# Variants of a nanobody against YafQ

The target was the bacterial mRNA interferase YafQ: MKYQLKITRSFKIDYKKLNKQETQDTDEIIKKLLDDSPLEEKNHDHELTGNYSGYRECHVHPDLLLVYKKDSDECVLVMTCYRISSHTNIFDIKKSQKK

The starting nanobody, numbered sequentially rather than by an antibody scheme, was: EVQLVESGGGLVQPGGSLRLSCAASGFDLAYYNMYWVRQAPGKGLEWVATIKFIAGQKYYVDSVKGRFTISRDNAKKSLYLQMNSLRAEDTAVYYCARLKDDDYYYEYGAFQIAYRGQGTLVTVSS

This is the structural model for those sequences.
Amino acid sequence: MKYQLKITRSFKIDYKKLNKQETQDTDEIIKKLLDDSPLEEKNHDHELTGNYSGYRECHVHPDLLLVYKKDSDECVLVMTCYRISSHTNIFDIKKSQKK
Amino acid sequence: EVQLVESGGGLVQPGGSLRLSCAASGFDLAYYNMYWVRQAPGKGLEWVATIKFIAGQKYYVDSVKGRFTISRDNAKKSLYLQMNSLRAEDTAVYYCARLKDDDYYYEYGAFQIAYRGQGTLVTVSS
Repeated sequence: MKYQLKITRSFKIDYKKLNKQETQDTDEIIKKLLDDSPLEEKNHDHELTGNYSGYRECHVHPDLLLVYKKDSDECVLVMTCYRISSHTNIFDIKKSQKK
Repeated sequence: EVQLVESGGGLVQPGGSLRLSCAASGFDLAYYNMYWVRQAPGKGLEWVATIKFIAGQKYYVDSVKGRFTISRDNAKKSLYLQMNSLRAEDTAVYYCARLKDDDYYYEYGAFQIAYRGQGTLVTVSS
């Protein structure tokens, strides 16, 4: 395993909402990313832009997106998982701008 | 209320095996990293093993690698430590635990316990 796993509170909240199949499939993708193993083309692993510059996204399912970041922190490789949810839940401006 | 109850300790000869159990209640075991720690006579607490709830990742202190196996059964609300090839230096009270701030990868030398049980004594002696 090349990376150490870190998660955010938002990721944990998202993860608890997953059903059994979604959880298993998410765990499998995370294992691959921690080993720095390539994902399949269907996972569409890519960098995000704009306000999310520096983050990456891949598709565990067509509308189940993993937002993550790989960093180096004092000689330790760290992968932080930020979100695991639908496109709308992650990127919907209305939800992000709650008053 | 969160409760953790360890069992399965006892007296065993060097080279022997024991299986420790931890009954968890008051929280959903499926969403917490769980730990085994131990305290040898006259010494401080030592981290032994971790099982993460995401991707089932397992980590061990170097002195037990290849000999101990951490596992869990979320349906039975139970955490386990299979201990093989036991040595006199493994003699300790063993605790299952939840740590504070466990969203990070483990910190070998610096940990704070949020919850633990009363412990179960393992004695390895001829």

All structures and outcomes here were computed, and none was checked by experiment.

1. The predicted verdict on Y105A, in CDR3, was essentially unchanged binding, so the starting design remained the incumbent. Neither tyrosine nor alanine made a lasting contact with the target, which suggests that the ring contributed little in this design. Binder A55 and Y59 picked up contacts without a net benefit.

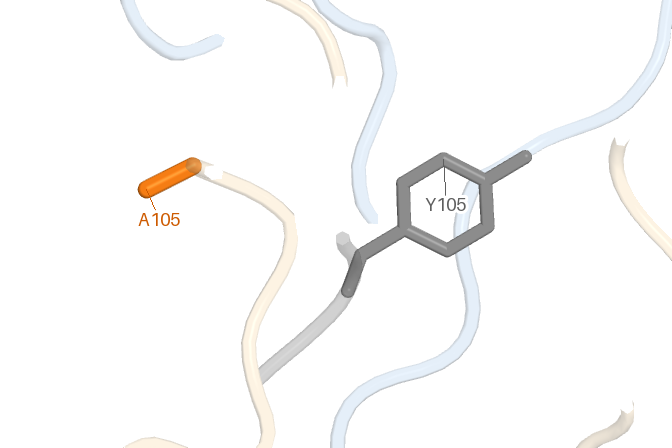
Y105A with the old binder overlaid on the new pose, old side chain gray and new orange; target residues, blue in close-ups, are too distant to appear. Each close-up shows one of several predicted models, with close polar atoms joined by dashes; some don't hold up in repeat predictions, and the text doesn't count them.

2. With A55Y, in CDR2, the binder's modelled hold on the target loosened, and the change was dropped. Alanine had rested against target helix residues D27 and K31. Tyrosine kept K31 but exchanged D27 for target M1, perhaps because its ring could not settle where the methyl group had fitted.

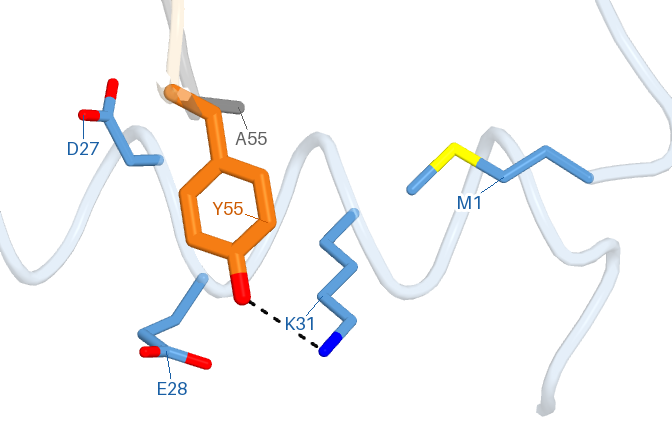
A55Y with target M1, D27, E28 and K31.

3. For the binder carrying I54W, in CDR2, predicted association was strongly disfavored relative to the incumbent. Isoleucine had occupied a hydrophobic pocket formed by target L5, I7, F11, Y15 and I30. The variant could not be placed reliably, so overcrowding by the bulky indole is only an inference. Isoleucine stayed.

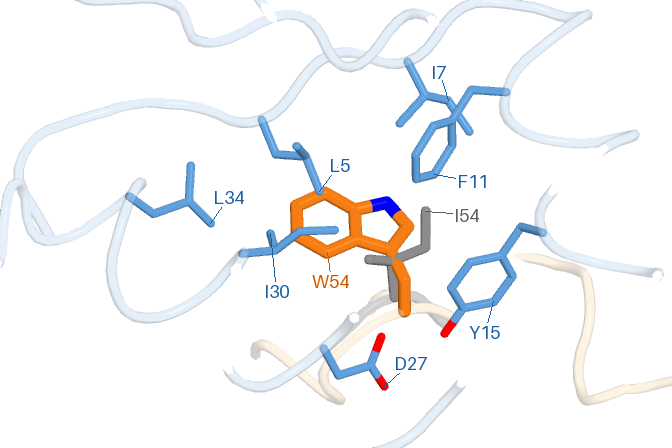
I54W overlaid on the earlier pose, with target L5, I7, F11, Y15 and I30.

4. Q57I, in CDR2, was predicted to stabilize the complex, and this variant became the incumbent. Glutamine had touched only target M1, whereas isoleucine also reached L34, plausibly a better match for these two nonpolar side chains. Nearby, binder Y59 gained hydrogen bonds to the backbone of target Y3 and L5 and contact with Q4, although binder I54 lost target I7.

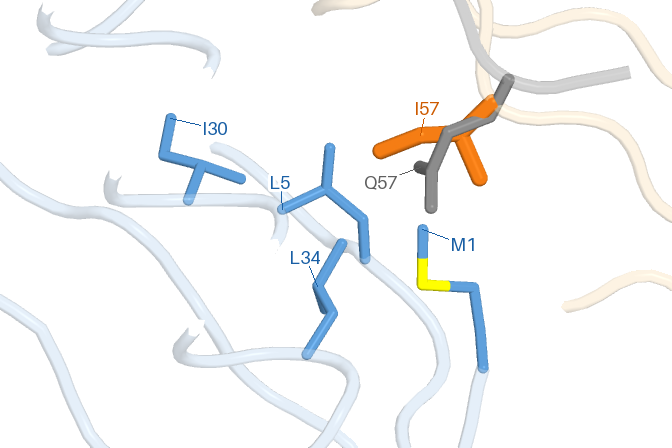
Q57I with target M1, L5, I30 and L34.

5. The computed verdict on Y108P, in CDR3, was about the same binding, and the incumbent stood. Neither residue engaged the target consistently. Binder Y106 gained target V76 and V78 while binder Y59, D103 and Y105 lost contacts, in what may have been an even exchange.

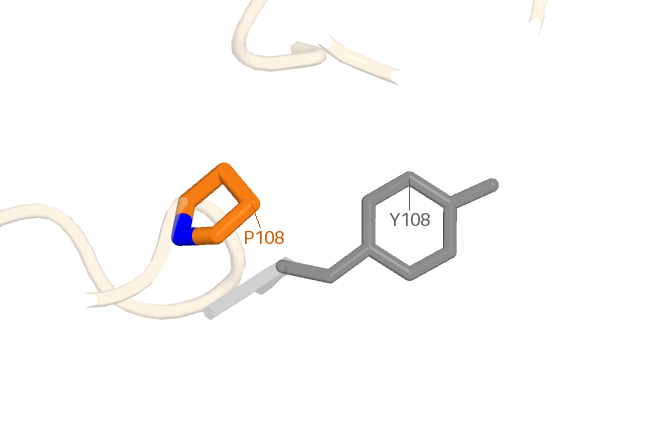
Y108P with the old binder overlaid on the new pose and no target residue in range.

6. With F53R, in CDR2, the predicted hold loosened greatly, so phenylalanine was retained. Its ring had lain against target I7, K12 and Y15. Arginine instead brought a positive charge close to K12, probably adding repulsion to the loss of aromatic packing. Binder Y31 also lost its contacts with target K12 and K16, and a new salt bridge from binder D103 to K12 did not compensate.

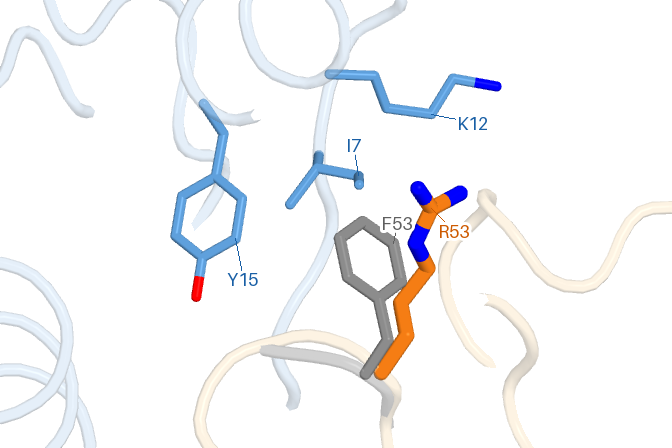
F53R with target I7, K12 and Y15.

7. For the binder carrying A55T, modelled association was strongly disfavored, and alanine stayed. Threonine kept target D27 and K31 and added I30, while binder I54 lost I30 and regained target I7. The branched side chain may have intruded on its neighbor's packing. Size alone cannot explain the result, since the larger tyrosine had cost less in the starting design.

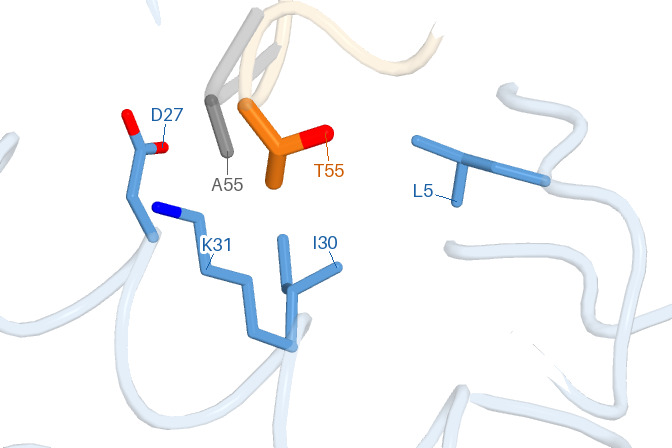
A55T with target L5, D27, I30 and K31.

8. Y106S, in CDR3, destabilized the modelled complex and was set aside. Tyrosine had only grazed target Q4, and serine found no regular partner. However, the binder shifted, with its D103 losing target K6 and its Y105 losing target V78. The ring may therefore have supported the loop's shape.

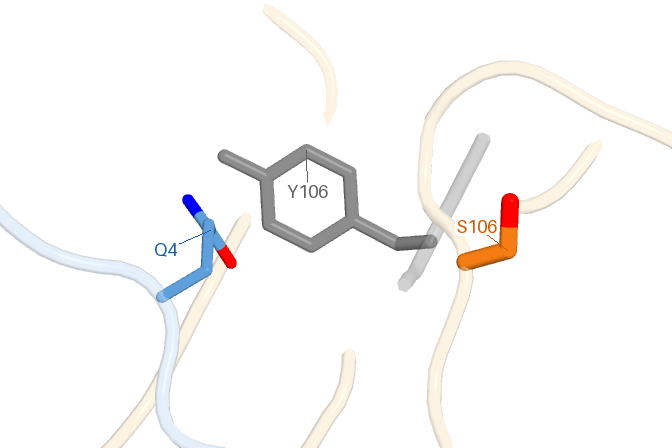
Y106S with target Q4.

9. The predicted verdict on I54L was greatly reduced binding, and the incumbent remained. Leucine touched the same target residues, L5, F11, Y15 and I30, but the binder moved, and its A55, I57 and Y105 lost target K31, L34 and V78, respectively. Leucine branches one carbon farther from the backbone than isoleucine, suggesting that shape mattered even at equal size.

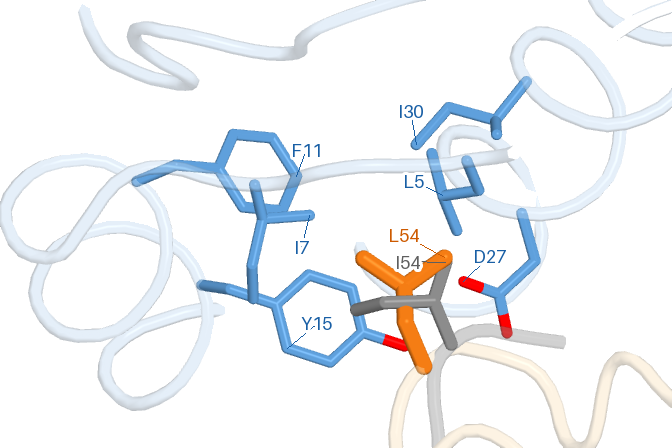
I54L with target L5, I7, F11, Y15 and I30.

10. With G56N, in CDR2, the computed hold loosened sharply, so glycine was kept. It had made no persistent target contact, and the variant had no dependable placement, so contacts do not explain the loss. Glycine allows backbone angles that are costly for other residues, which this loop may have needed.

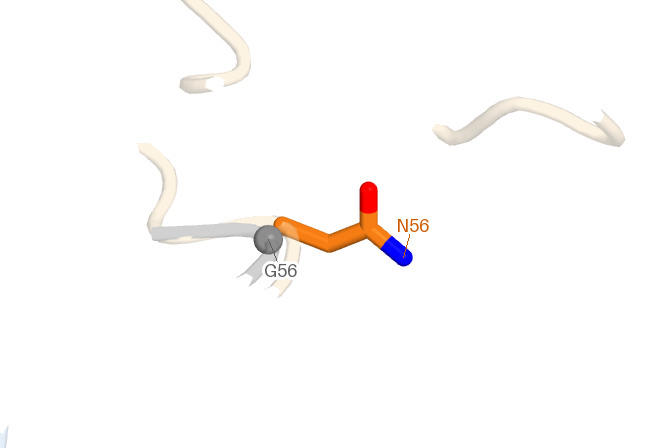
G56N overlaid on the earlier pose, with no target residue in range.

11. For the binder carrying Y31Q, in CDR1, predicted association was on par with the incumbent, which stayed. Tyrosine had made a backbone hydrogen bond to target K12 and leaned on K16. Glutamine kept the K16 contact and hydrogen-bonded to that lysine instead, apparently trading one polar interaction for a comparable one.

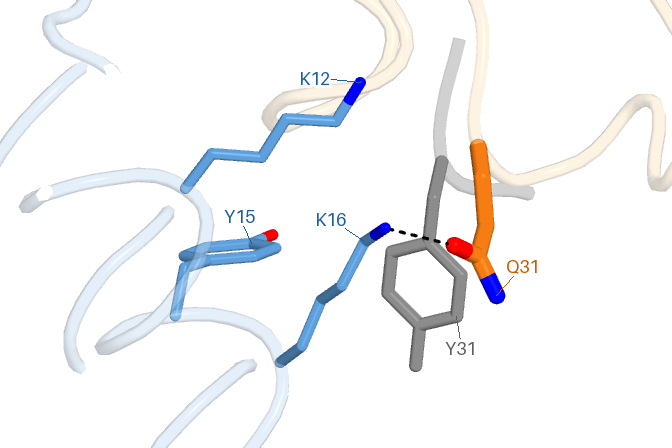
Y31Q with target K12, Y15 and K16.

12. I54Y was predicted to destabilize the complex severely and was discarded. Isoleucine had nestled among target L5, F11, Y15 and I30, whereas the variant yielded no trustworthy arrangement. As with tryptophan, the ring was probably too large, and burying a hydroxyl could have added a penalty.

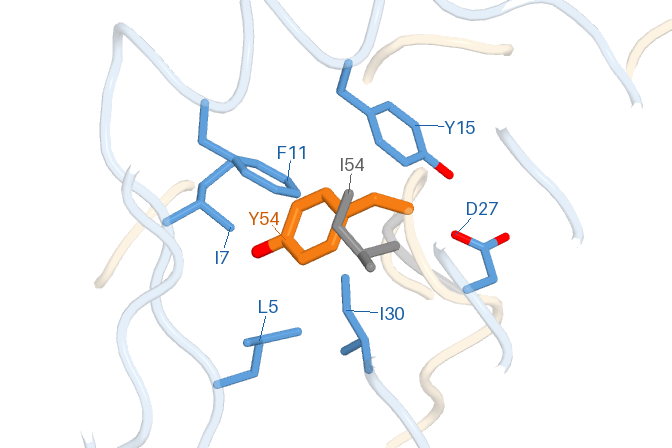
I54Y with target L5, I7, F11, Y15 and I30.

13. The modelled verdict on Y105F was roughly unchanged binding, so tyrosine stayed. In this incumbent it lay against target K6, D73 and V78, while phenylalanine, lacking the hydroxyl, held none of them steadily. Those contacts seemed to add little at this stage.

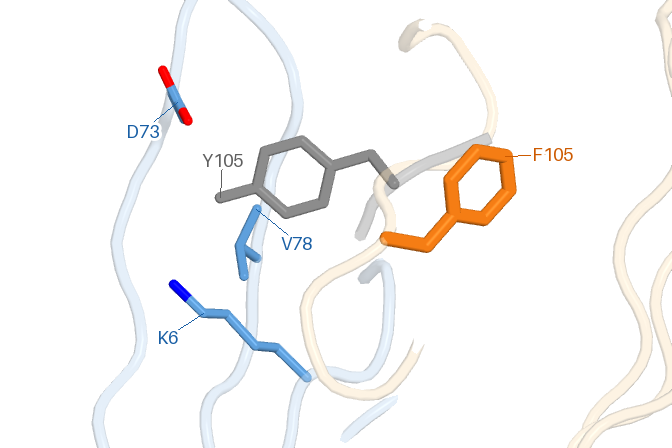
Y105F with target K6, D73 and V78.

14. With E107R, in CDR3, the predicted hold tightened, and the change joined Q57I in the incumbent. Glutamate had merely brushed target V76. Arginine formed a salt bridge with target D73, and binder Y105 gained V76. With target D73 and E74 both acidic, the benefit could have come from new attraction, relief of repulsion, or both.

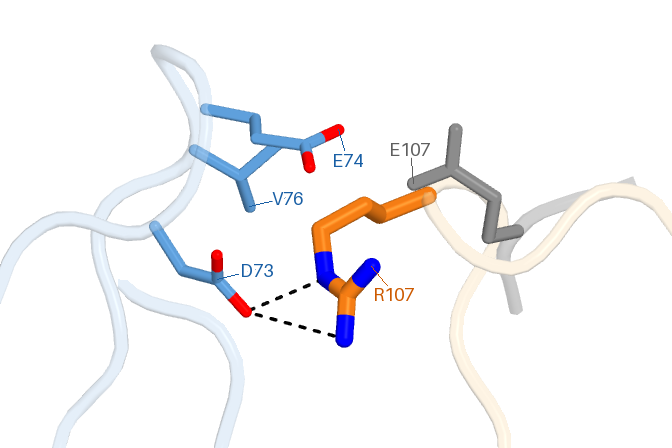
E107R with target D73, E74 and V76.

15. For the binder carrying I54V, computed association was favored over the incumbent, and the change was carried forward. Valine kept target L5, I7, F11 and Y15 but gave up I30. It shares isoleucine's branch at the beta carbon and is one carbon smaller, so it may have preserved the useful shape while easing a tight fit.

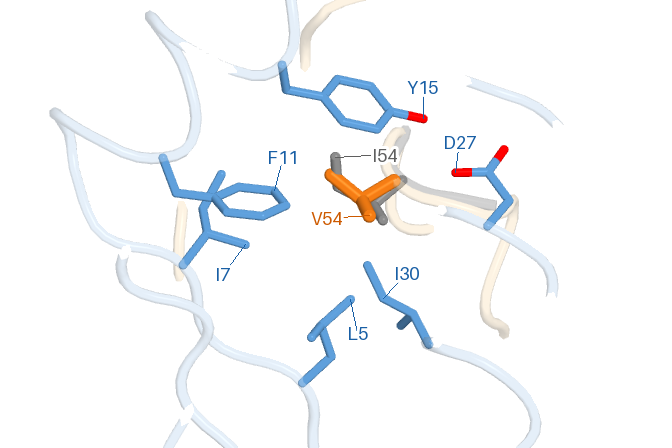
I54V with target L5, I7, F11, Y15 and I30.

16. Y105P greatly destabilized the predicted complex and was not kept. By now tyrosine touched target Q4, K6, D73, V76 and V78 and hydrogen-bonded to D73. Proline maintained none of this, and the binder sat differently. Since alanine and phenylalanine had been tolerated, proline's backbone constraint is a plausible cause, though the tyrosine may also have grown more important.

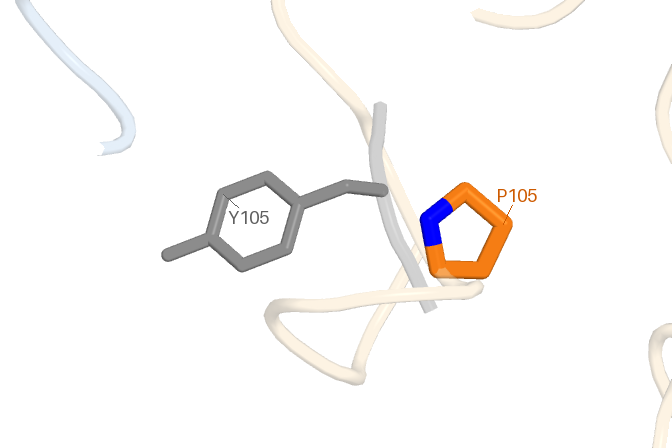
Y105P with the old binder overlaid on the new pose and no target residue in range.

17. The predicted verdict on R107S was similar binding, and arginine remained. In this incumbent it made only glancing contact with target D73 and E74, and serine just skimmed V76. That a neutral residue served as well suggests that round 14 owed more to removing glutamate's charge than to the salt bridge.

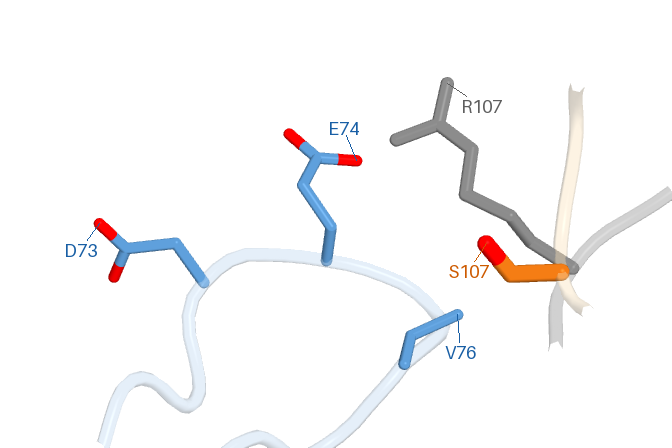
R107S with target D73, E74 and V76.

18. With A55K, the modelled hold loosened drastically, and the incumbent stood. Alanine had sat against target D27 and K31, with a backbone hydrogen bond to D27. The variant's placement was uncertain, but a long, positive side chain may have been both crowded by the helix and repelled by K31.

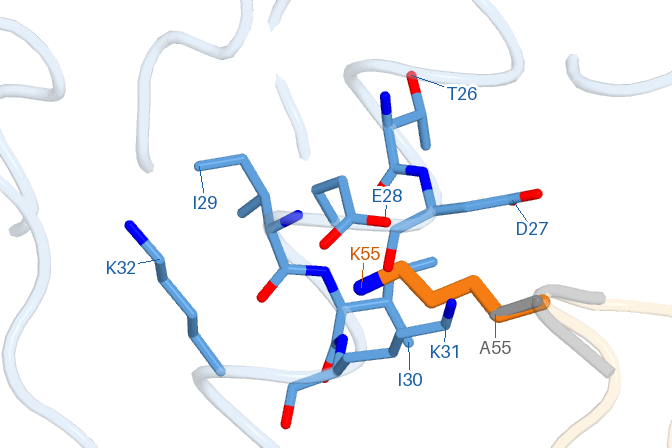
A55K overlaid on the earlier pose, with target residues T26 through K32.

The best design combined I54V, Q57I and E107R. It had a confidently modelled interface and was predicted to bind far better than the start.

Its sequence was: EVQLVESGGGLVQPGGSLRLSCAASGFDLAYYNMYWVRQAPGKGLEWVATIKFVAGIKYYVDSVKGRFTISRDNAKKSLYLQMNSLRAEDTAVYYCARLKDDDYYYRYGAFQIAYRGQGTLVTVSS

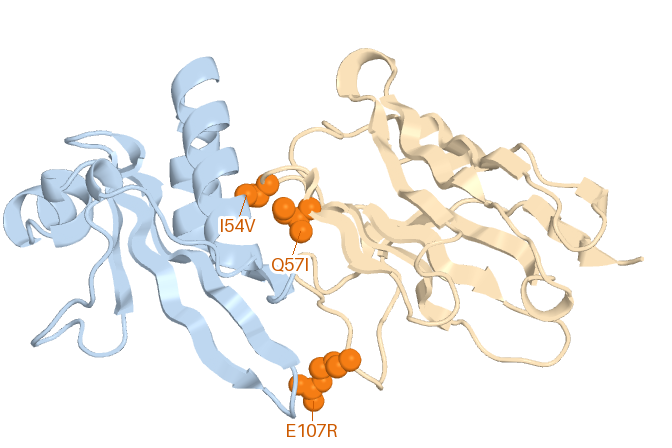
The final complex, with the target pale blue, the binder pale orange, and binder V54, I57 and R107 as orange spheres.

The predictions favored a binder whose CDR2 closely fitted the target's hydrophobic surface. That meant an aromatic F53 against target I7, K12 and Y15, a small beta-branched residue at 54 among target L5, I7, F11 and Y15, and a nonpolar residue at 57 beside target M1 and L34. Alanine was preferred at 55 and glycine at 56. Around this core, binder K52, Y59 and D103 hydrogen-bonded to the target backbone and binder D102 paired with target K12, although none of these was varied. Either tyrosine or glutamine at binder position 31 suited target K16.

In CDR3, the predictions favored keeping Y106 and placing a neutral or positive residue at 107, near target D73 and E74. Binder Y105 made broad contact in the final design, though earlier designs tolerated losing it. The predictions argued against leucine or large rings at 54, larger side chains at 55, arginine at 53, asparagine at 56, proline at 105 and glutamate at 107.